# A nanobody against the ParE toxin of Algoriphagus

The surface covered by this nanobody is mostly helical, with a short stretch of strand along one side, and it mixes aromatic and aliphatic side chains with charged and polar ones. It belongs to ParE, the toxin of the type II toxin-antitoxin system parDE from Algoriphagus. All structures and outcomes described here were computed, and none was measured in an experiment.

Target sequence: MEFVWTYNASEEYIQILEYLEKKWSLRVANKFVQDVDEKLELLLTNYYTFQKVEEKKVQKFLINKHITLFYLVEGKKIVLLHFWNNSQDPNKLSL

Starting nanobody: EVQLVESGGGLVQAGGSLRLSCVASGIDIENSKLAWYRQPPGNERDWVATIGKFSILYADSVKGRFTVSRDNAKNTLYLQMNSLEPEDTATYYCWDYRNEIWGQGTLVTVSS

The two are predicted to dock like this:
């Protein structure tokens, strides 16, 4: 099982990281990096533990109170679609 | 006790290549999340790249030119820098997210 970072997910992650570091601090950016890693580890743990996977269905997973990860599973890949700011208009989300 | 030691910096012509090393002690680099940062003369540190268990991510300014890798047996993080430009001139640092530790830095100077 491996993670695949789409262009949108990668760009959104980088934008959040750069915003947090410049607007707030390296410590705040570091916390975001750690939050994402912890949640990705949980996704792998859940996959290996239950081995029940809804193929190609968009799913979401809260990273922290501000950011939601959208993803789907396709075979042995977890495809990261978006890192979404929860305060944005949900109708603007393109899946 | 965690330590990060960078090396491999130097003077290089524009268009050239250089490989930096960051030797770690007190942590297991295989399971660590690490980054390269750089500080151009007279400027703030800028993020360059991050390597973790699940991803390798690059700043737009270095995508396609720089490559991060690690050698777990040597507990060493590498930054391969190709197609260097004068704007890449900076002191390069490795950073450990977990322990919040910087290395001492290694200077890269790219001449035109």

Residues are numbered sequentially along each chain, not by an antibody scheme. In each round, a script made substitutions in the nanobody, and the variant was compared with the parent sequence, the best design up to that point.

## CDR2 and its neighbors

Round 1 combined F54V/L57N/Y97G. In CDR2, F54 had packed against the target's F3, L40, E41 and L44, and L57 against its W5 and Y13. In CDR3, Y97 had rested on target N30 and V33, with a backbone hydrogen bond to N30. Predicted affinity decreased, and no reliable binding pose emerged. Shrinking all three side chains probably removed too much packing, though the blame could not be divided.

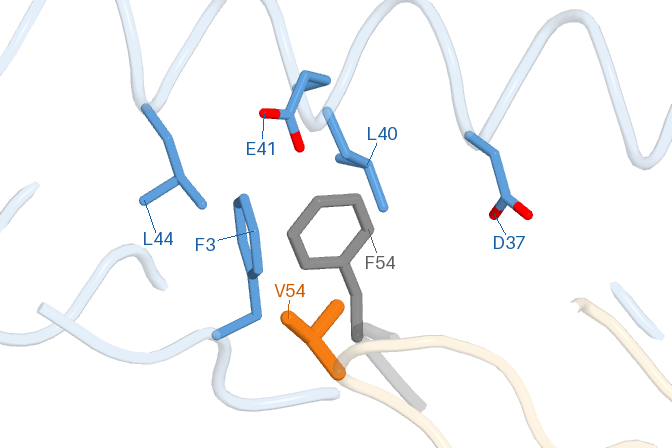
F54V, laid onto the parent's pose, is shown with target F3, D37, L40, E41 and L44; in the close-ups, the old side chain is gray, the new one orange and the target's residues blue. In every panel, a dashed line is a polar contact in that particular model; the discussion ignores those that don't recur across predictions.

Round 2, F54V/L57V/E100S, altered the same two CDR2 residues along with E100 in CDR3, which had formed a salt bridge with target R27 and a hydrogen bond with N30. The calculation disfavored the set and left its placement uncertain. Lost hydrophobic bulk, lost charge or both may have been responsible.

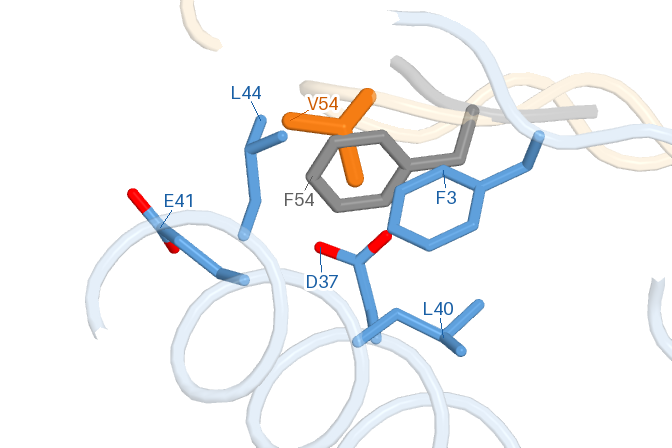
F54V is shown with target F3, D37, L40, E41 and L44.

Round 3 made K53R in CDR2, where the lysine had paired with target E41. Predicted affinity was essentially unchanged, and the parent stayed. Arginine kept that salt bridge, as expected of another long cation, while the one between binder E100 and target R27 disappeared.

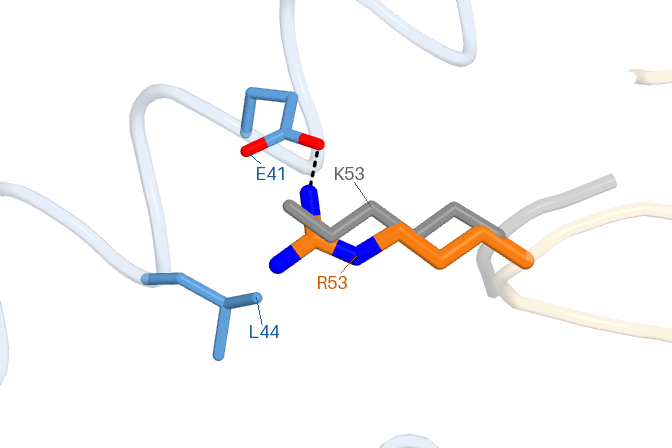
K53R is shown beside target E41 and L44.

Round 4 tested L57V alone, at the leucine lying against target W5 and Y13. It was predicted to be damaging, and the complex could not be modelled with confidence. Valine is shorter and branches closer to the backbone, so it may have fitted those rings poorly.

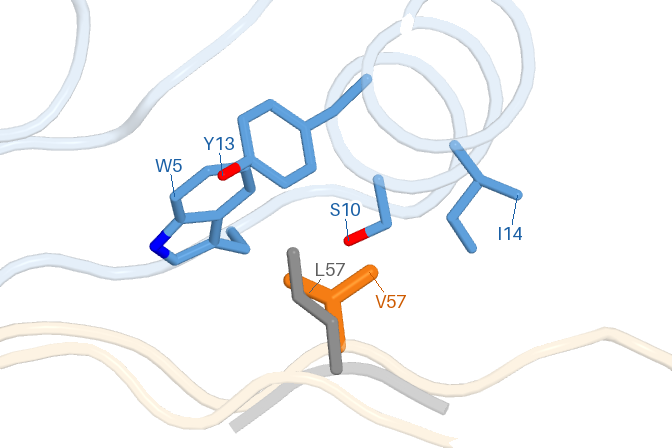
L57V is shown with target W5, S10, Y13 and I14.

In round 5, F54R/L57W/R98S replaced both hydrophobic CDR2 residues and a CDR3 arginine that had only grazed target Q34. Predicted affinity fell, with no dependable pose. A charge beside the target's F3, L40 and L44 could have been costly, but this combination did not isolate it.

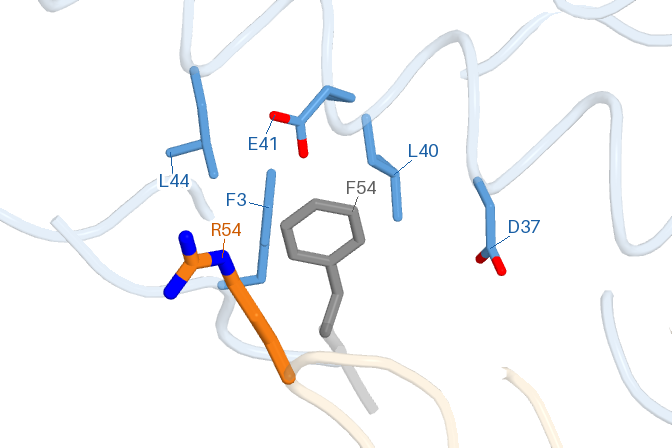
F54R, overlaid on the parent's pose, is shown with target F3, D37, L40, E41 and L44.

Round 6 introduced S55W, at a CDR2 serine that had sat against target W5. The calculation disfavored it and settled on no clear arrangement. There was probably too little room for an indole ring.

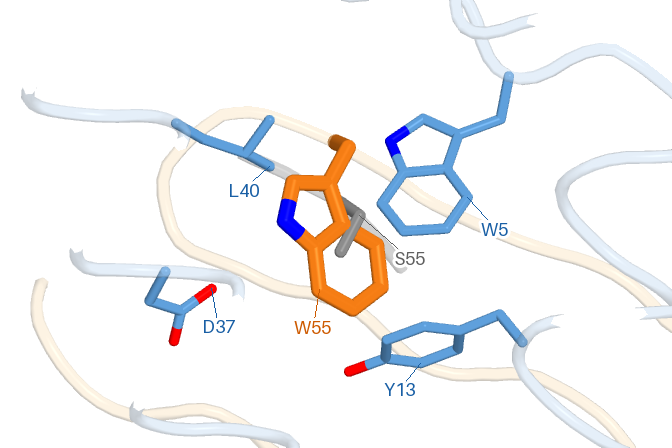
S55W is shown with target W5, Y13, D37 and L40.

## CDR3 beside target N30

Round 7 made Y97F, removing the hydroxyl from the tyrosine that packed on target N30 and V33. Even this small change was predicted to be damaging, and the pose became unreliable. The parent's contacts did not explain why, since its hydrogen bond to N30 involved backbone.

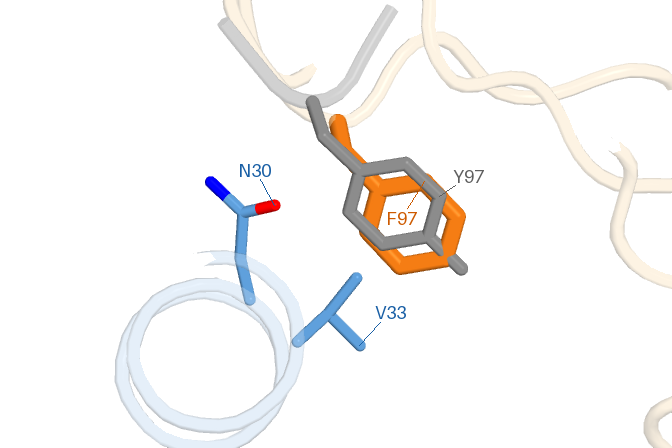
Y97F is shown beside target N30 and V33.

Round 8 replaced the same tyrosine with an aliphatic residue, Y97I. Predicted affinity decreased, again without a trustworthy pose. Together with the phenylalanine result, this suggested that hydrophobicity alone was insufficient here.

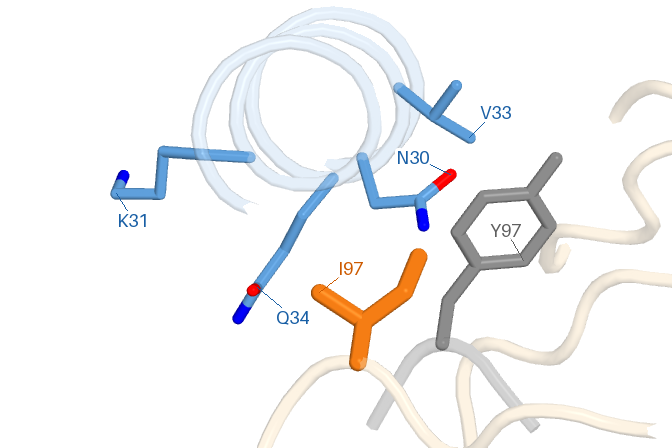
Y97I is shown with target N30, K31, V33 and Q34.

Round 9 tried E100P, at the glutamate that engaged target R27 and N30. The variant was disfavored by the calculation and could not be placed securely. Proline cannot make those polar side-chain contacts, and it may also have distorted the loop.

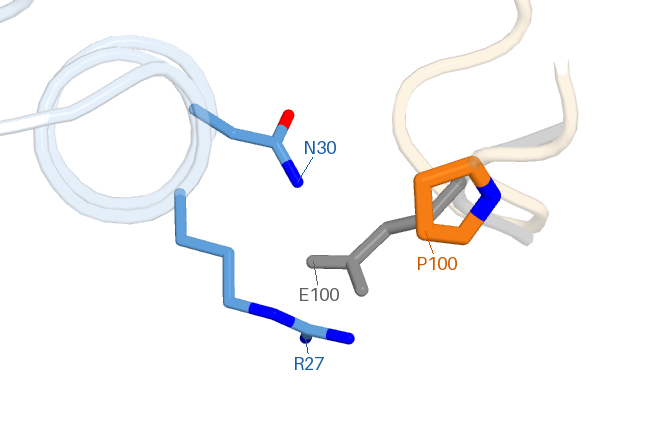
E100P, laid onto the parent's pose, is shown with target R27 and N30.

## CDR2 beside target E41 and W5

In round 10, K53Y replaced the lysine paired with target E41. Predicted affinity dropped, and no convincing complex formed in the model. Since arginine had been tolerated, the loss of positive charge was a likely cause.

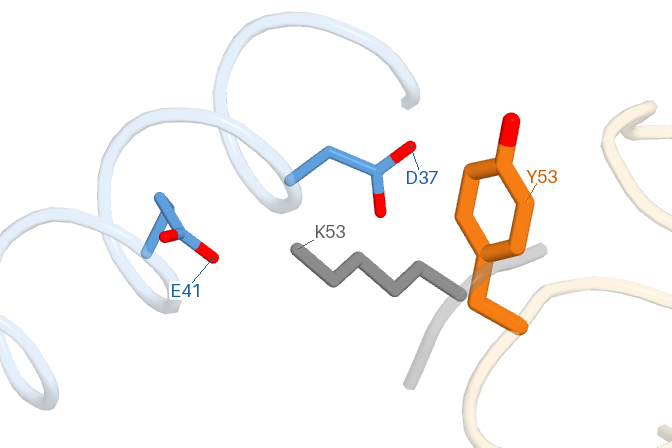
K53Y is shown near target D37 and E41.

Round 11 isolated L57W, enlarging the residue against target W5 and Y13. This was predicted to be damaging and left the binding mode unresolved. With both a smaller and a larger residue disfavored, the site appeared to suit leucine's particular size and shape.

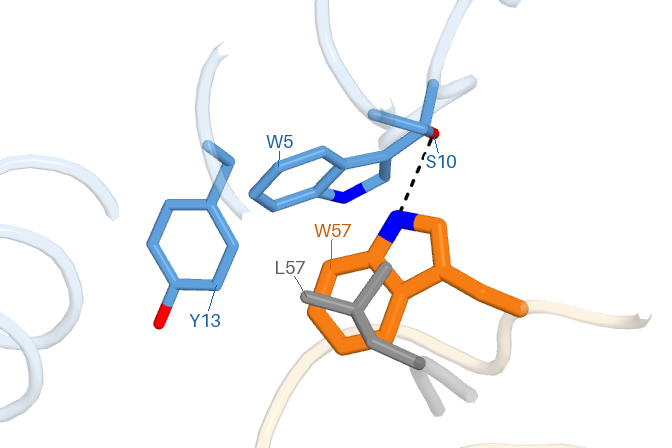
L57W is shown with target W5, S10 and Y13.

## Across the CDR2 and CDR3 surfaces

Round 12 made R98Y, at the CDR3 arginine that had scarcely reached target Q34. Predicted affinity increased greatly, and the variant became the parent sequence. The tyrosine packed against Q34 and hydrogen-bonded to target D37. A flat ring carrying a hydroxyl probably suited this polar stretch of helix because it supplied packing and a hydrogen bond together.

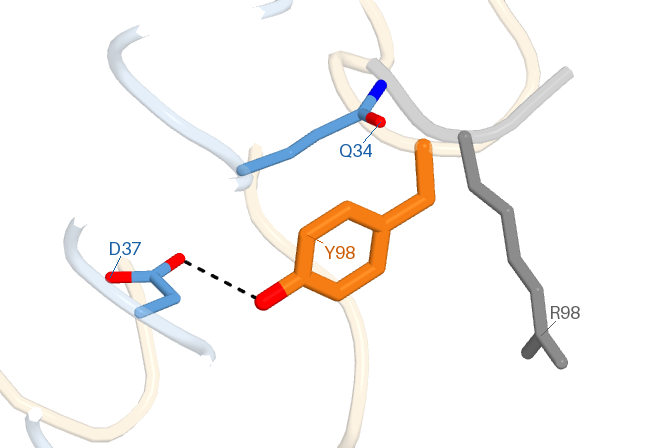
R98Y is shown with target Q34 and D37.

Round 13 repeated S55W on the new parent, again at the serine against target W5. The calculation strongly disfavored it and gave no credible pose. The change in CDR3 had apparently done nothing to relieve the presumed crowding.

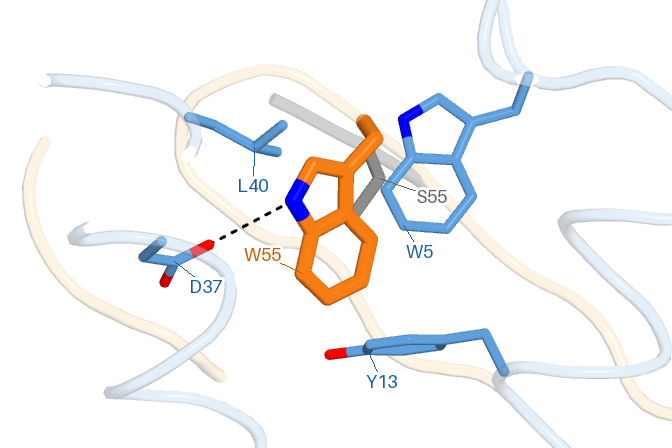
S55W is shown among target W5, Y13, D37 and L40.

Round 14 combined S55W/Y58T/Y97R. Besides the serine, it replaced Y58 in CDR2, which had brushed target I14, and Y97, which packed on target N30 and V33 and now made backbone hydrogen bonds to N30 and Q34. Predicted affinity decreased sharply, and the placement was uncertain. S55W could have accounted for this by itself, so little was learned about the other two.

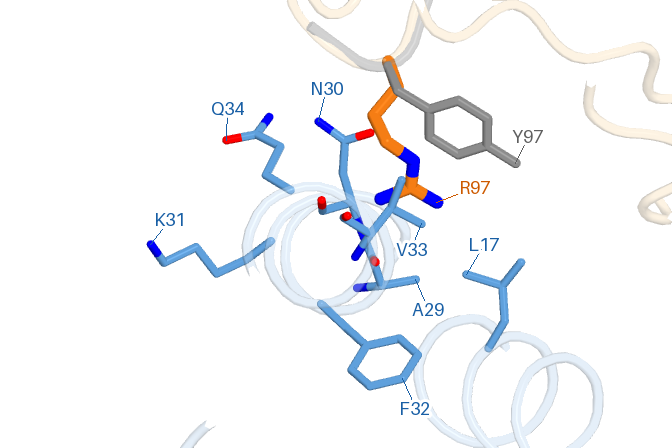
Y97R, overlaid on the parent's pose, is shown with target L17, A29, N30, K31, F32, V33 and Q34.

Round 15 returned to K53R, at the lysine bridging to target E41, now with Y98 present in the binder. This time it was predicted to be advantageous, and it was carried forward. Arginine made the same salt bridge, so the contacts did not explain the gain. The contrast with round 3 suggested that the substitution's value depended on the surrounding sequence.

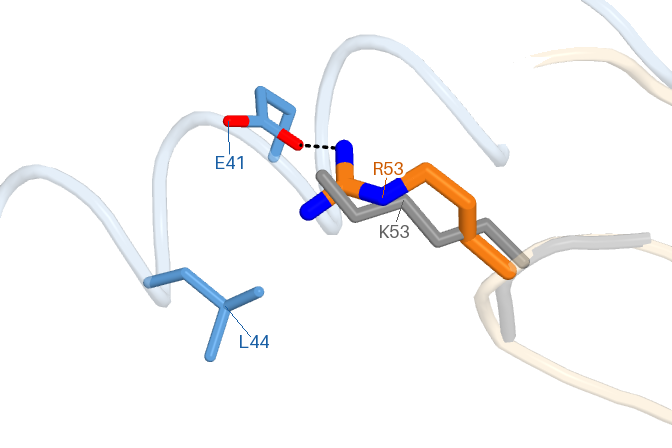
K53R is shown with target E41 and L44.

Round 16 made F54N/Y97T/E100N. In this parent, F54 packed on target F3, D37, L40, E41 and L44 and made a backbone hydrogen bond to W5. Y97 retained its contacts with target N30, V33 and Q34, and E100 packed against and hydrogen-bonded to N30. The combination was predicted to be severely damaging, with no well-defined pose. Exchanging two aromatic rings for small polar groups probably stripped away packing, although no single substitution could be blamed.

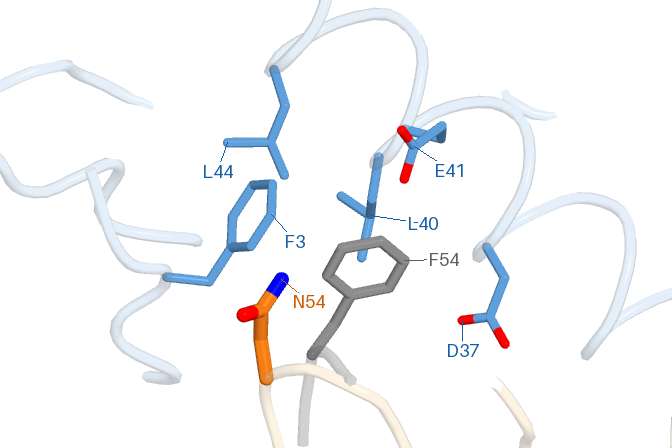
F54N, laid onto the parent's pose, is shown with target F3, D37, L40, E41 and L44.

Round 17 tested Y98H, at the tyrosine that now packed on target Q34 and D37 and hydrogen-bonded to D37. Predicted affinity fell steeply, and the model lost its confident pose. Histidine is also aromatic and polar, but it may have been too short to cover Q34 and reach D37.

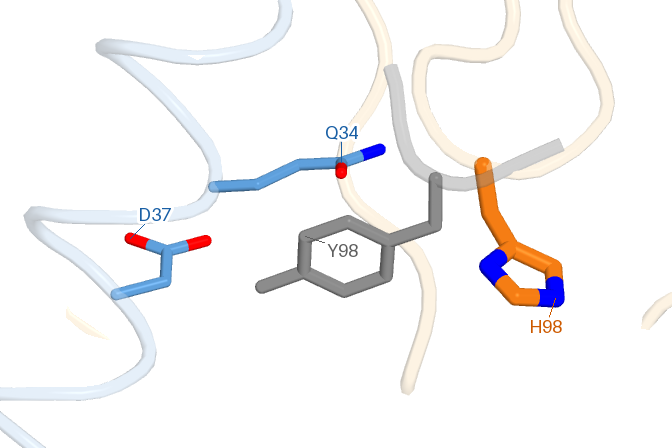
Y98H is shown beside target Q34 and D37.

## The helical face from target I14 to D37

Round 18 combined K33T/Y58F/W95R. In CDR1, K33 had packed on target V33 and D37 and formed a salt bridge with D37. Y58 had made only glancing contact with target I14, while W95 in CDR3 had packed on target L26 and N30 and hydrogen-bonded to N30. The calculation favored the set, which became the parent sequence.

R95 formed a salt bridge with target E21 and kept a hydrogen bond to N30. T33 still packed on target V33 and now hydrogen-bonded to D37, whereas F58 made no consistent contact. Elsewhere, binder D60 gained a hydrogen bond to target Y7, and Y97 gained packing on target L17. Binder Y37 lost its packing and hydrogen bond with E21, and binder K63 lost its salt bridge with target E11. The new charge pair at E21 may have helped, but the three substitutions were never separated.

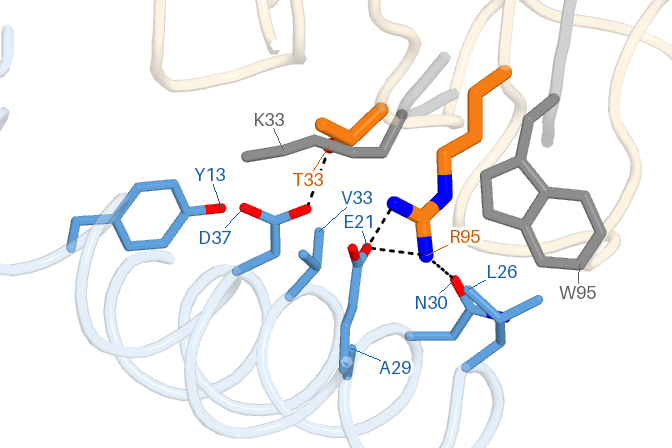
W95R and K33T are shown with target Y13, E21, L26, A29, N30, V33 and D37.

## The whole interface

The best design, from round 18, carried K33T/K53R/Y58F/W95R/R98Y. Its interface was modelled confidently, and its predicted affinity was far higher than that of the starting nanobody.

Final nanobody: EVQLVESGGGLVQAGGSLRLSCVASGIDIENSTLAWYRQPPGNERDWVATIGRFSILFADSVKGRFTVSRDNAKNTLYLQMNSLEPEDTATYYCRDYYNEIWGQGTLVTVSS

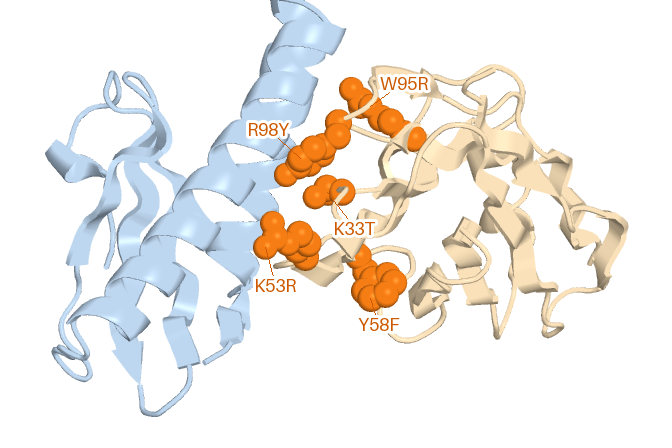
The whole final complex is shown with the target in pale blue, the binder in pale orange and the side chains that differ from the start as orange spheres.

## What this target wants from a binder

The predictions favor a closely fitted CDR2, with leucine at 57 against target W5 and Y13 and a small residue such as serine at 55. They also favor keeping F54 on the patch around target F3, L40 and L44, although it was only ever changed in combination. Position 53 appears to need a positive charge for target E41, with arginine preferred once Y98 is present.

In CDR3, the predictions favor tyrosine at 97, against target L17 and V33, and especially at 98, against Q34 and D37. R95 facing target E21 and T33 facing D37 are supported only as a set with F58. Binder E100 on target N30, and framework W47 and D60 on target I14 and Y7, complete the modelled interface.

The calculations argue against tryptophan at 55, valine or tryptophan at 57, tyrosine at 53 and proline at 100. They also warn against treating similar side chains as interchangeable, since both Y97F and Y98H lowered predicted affinity.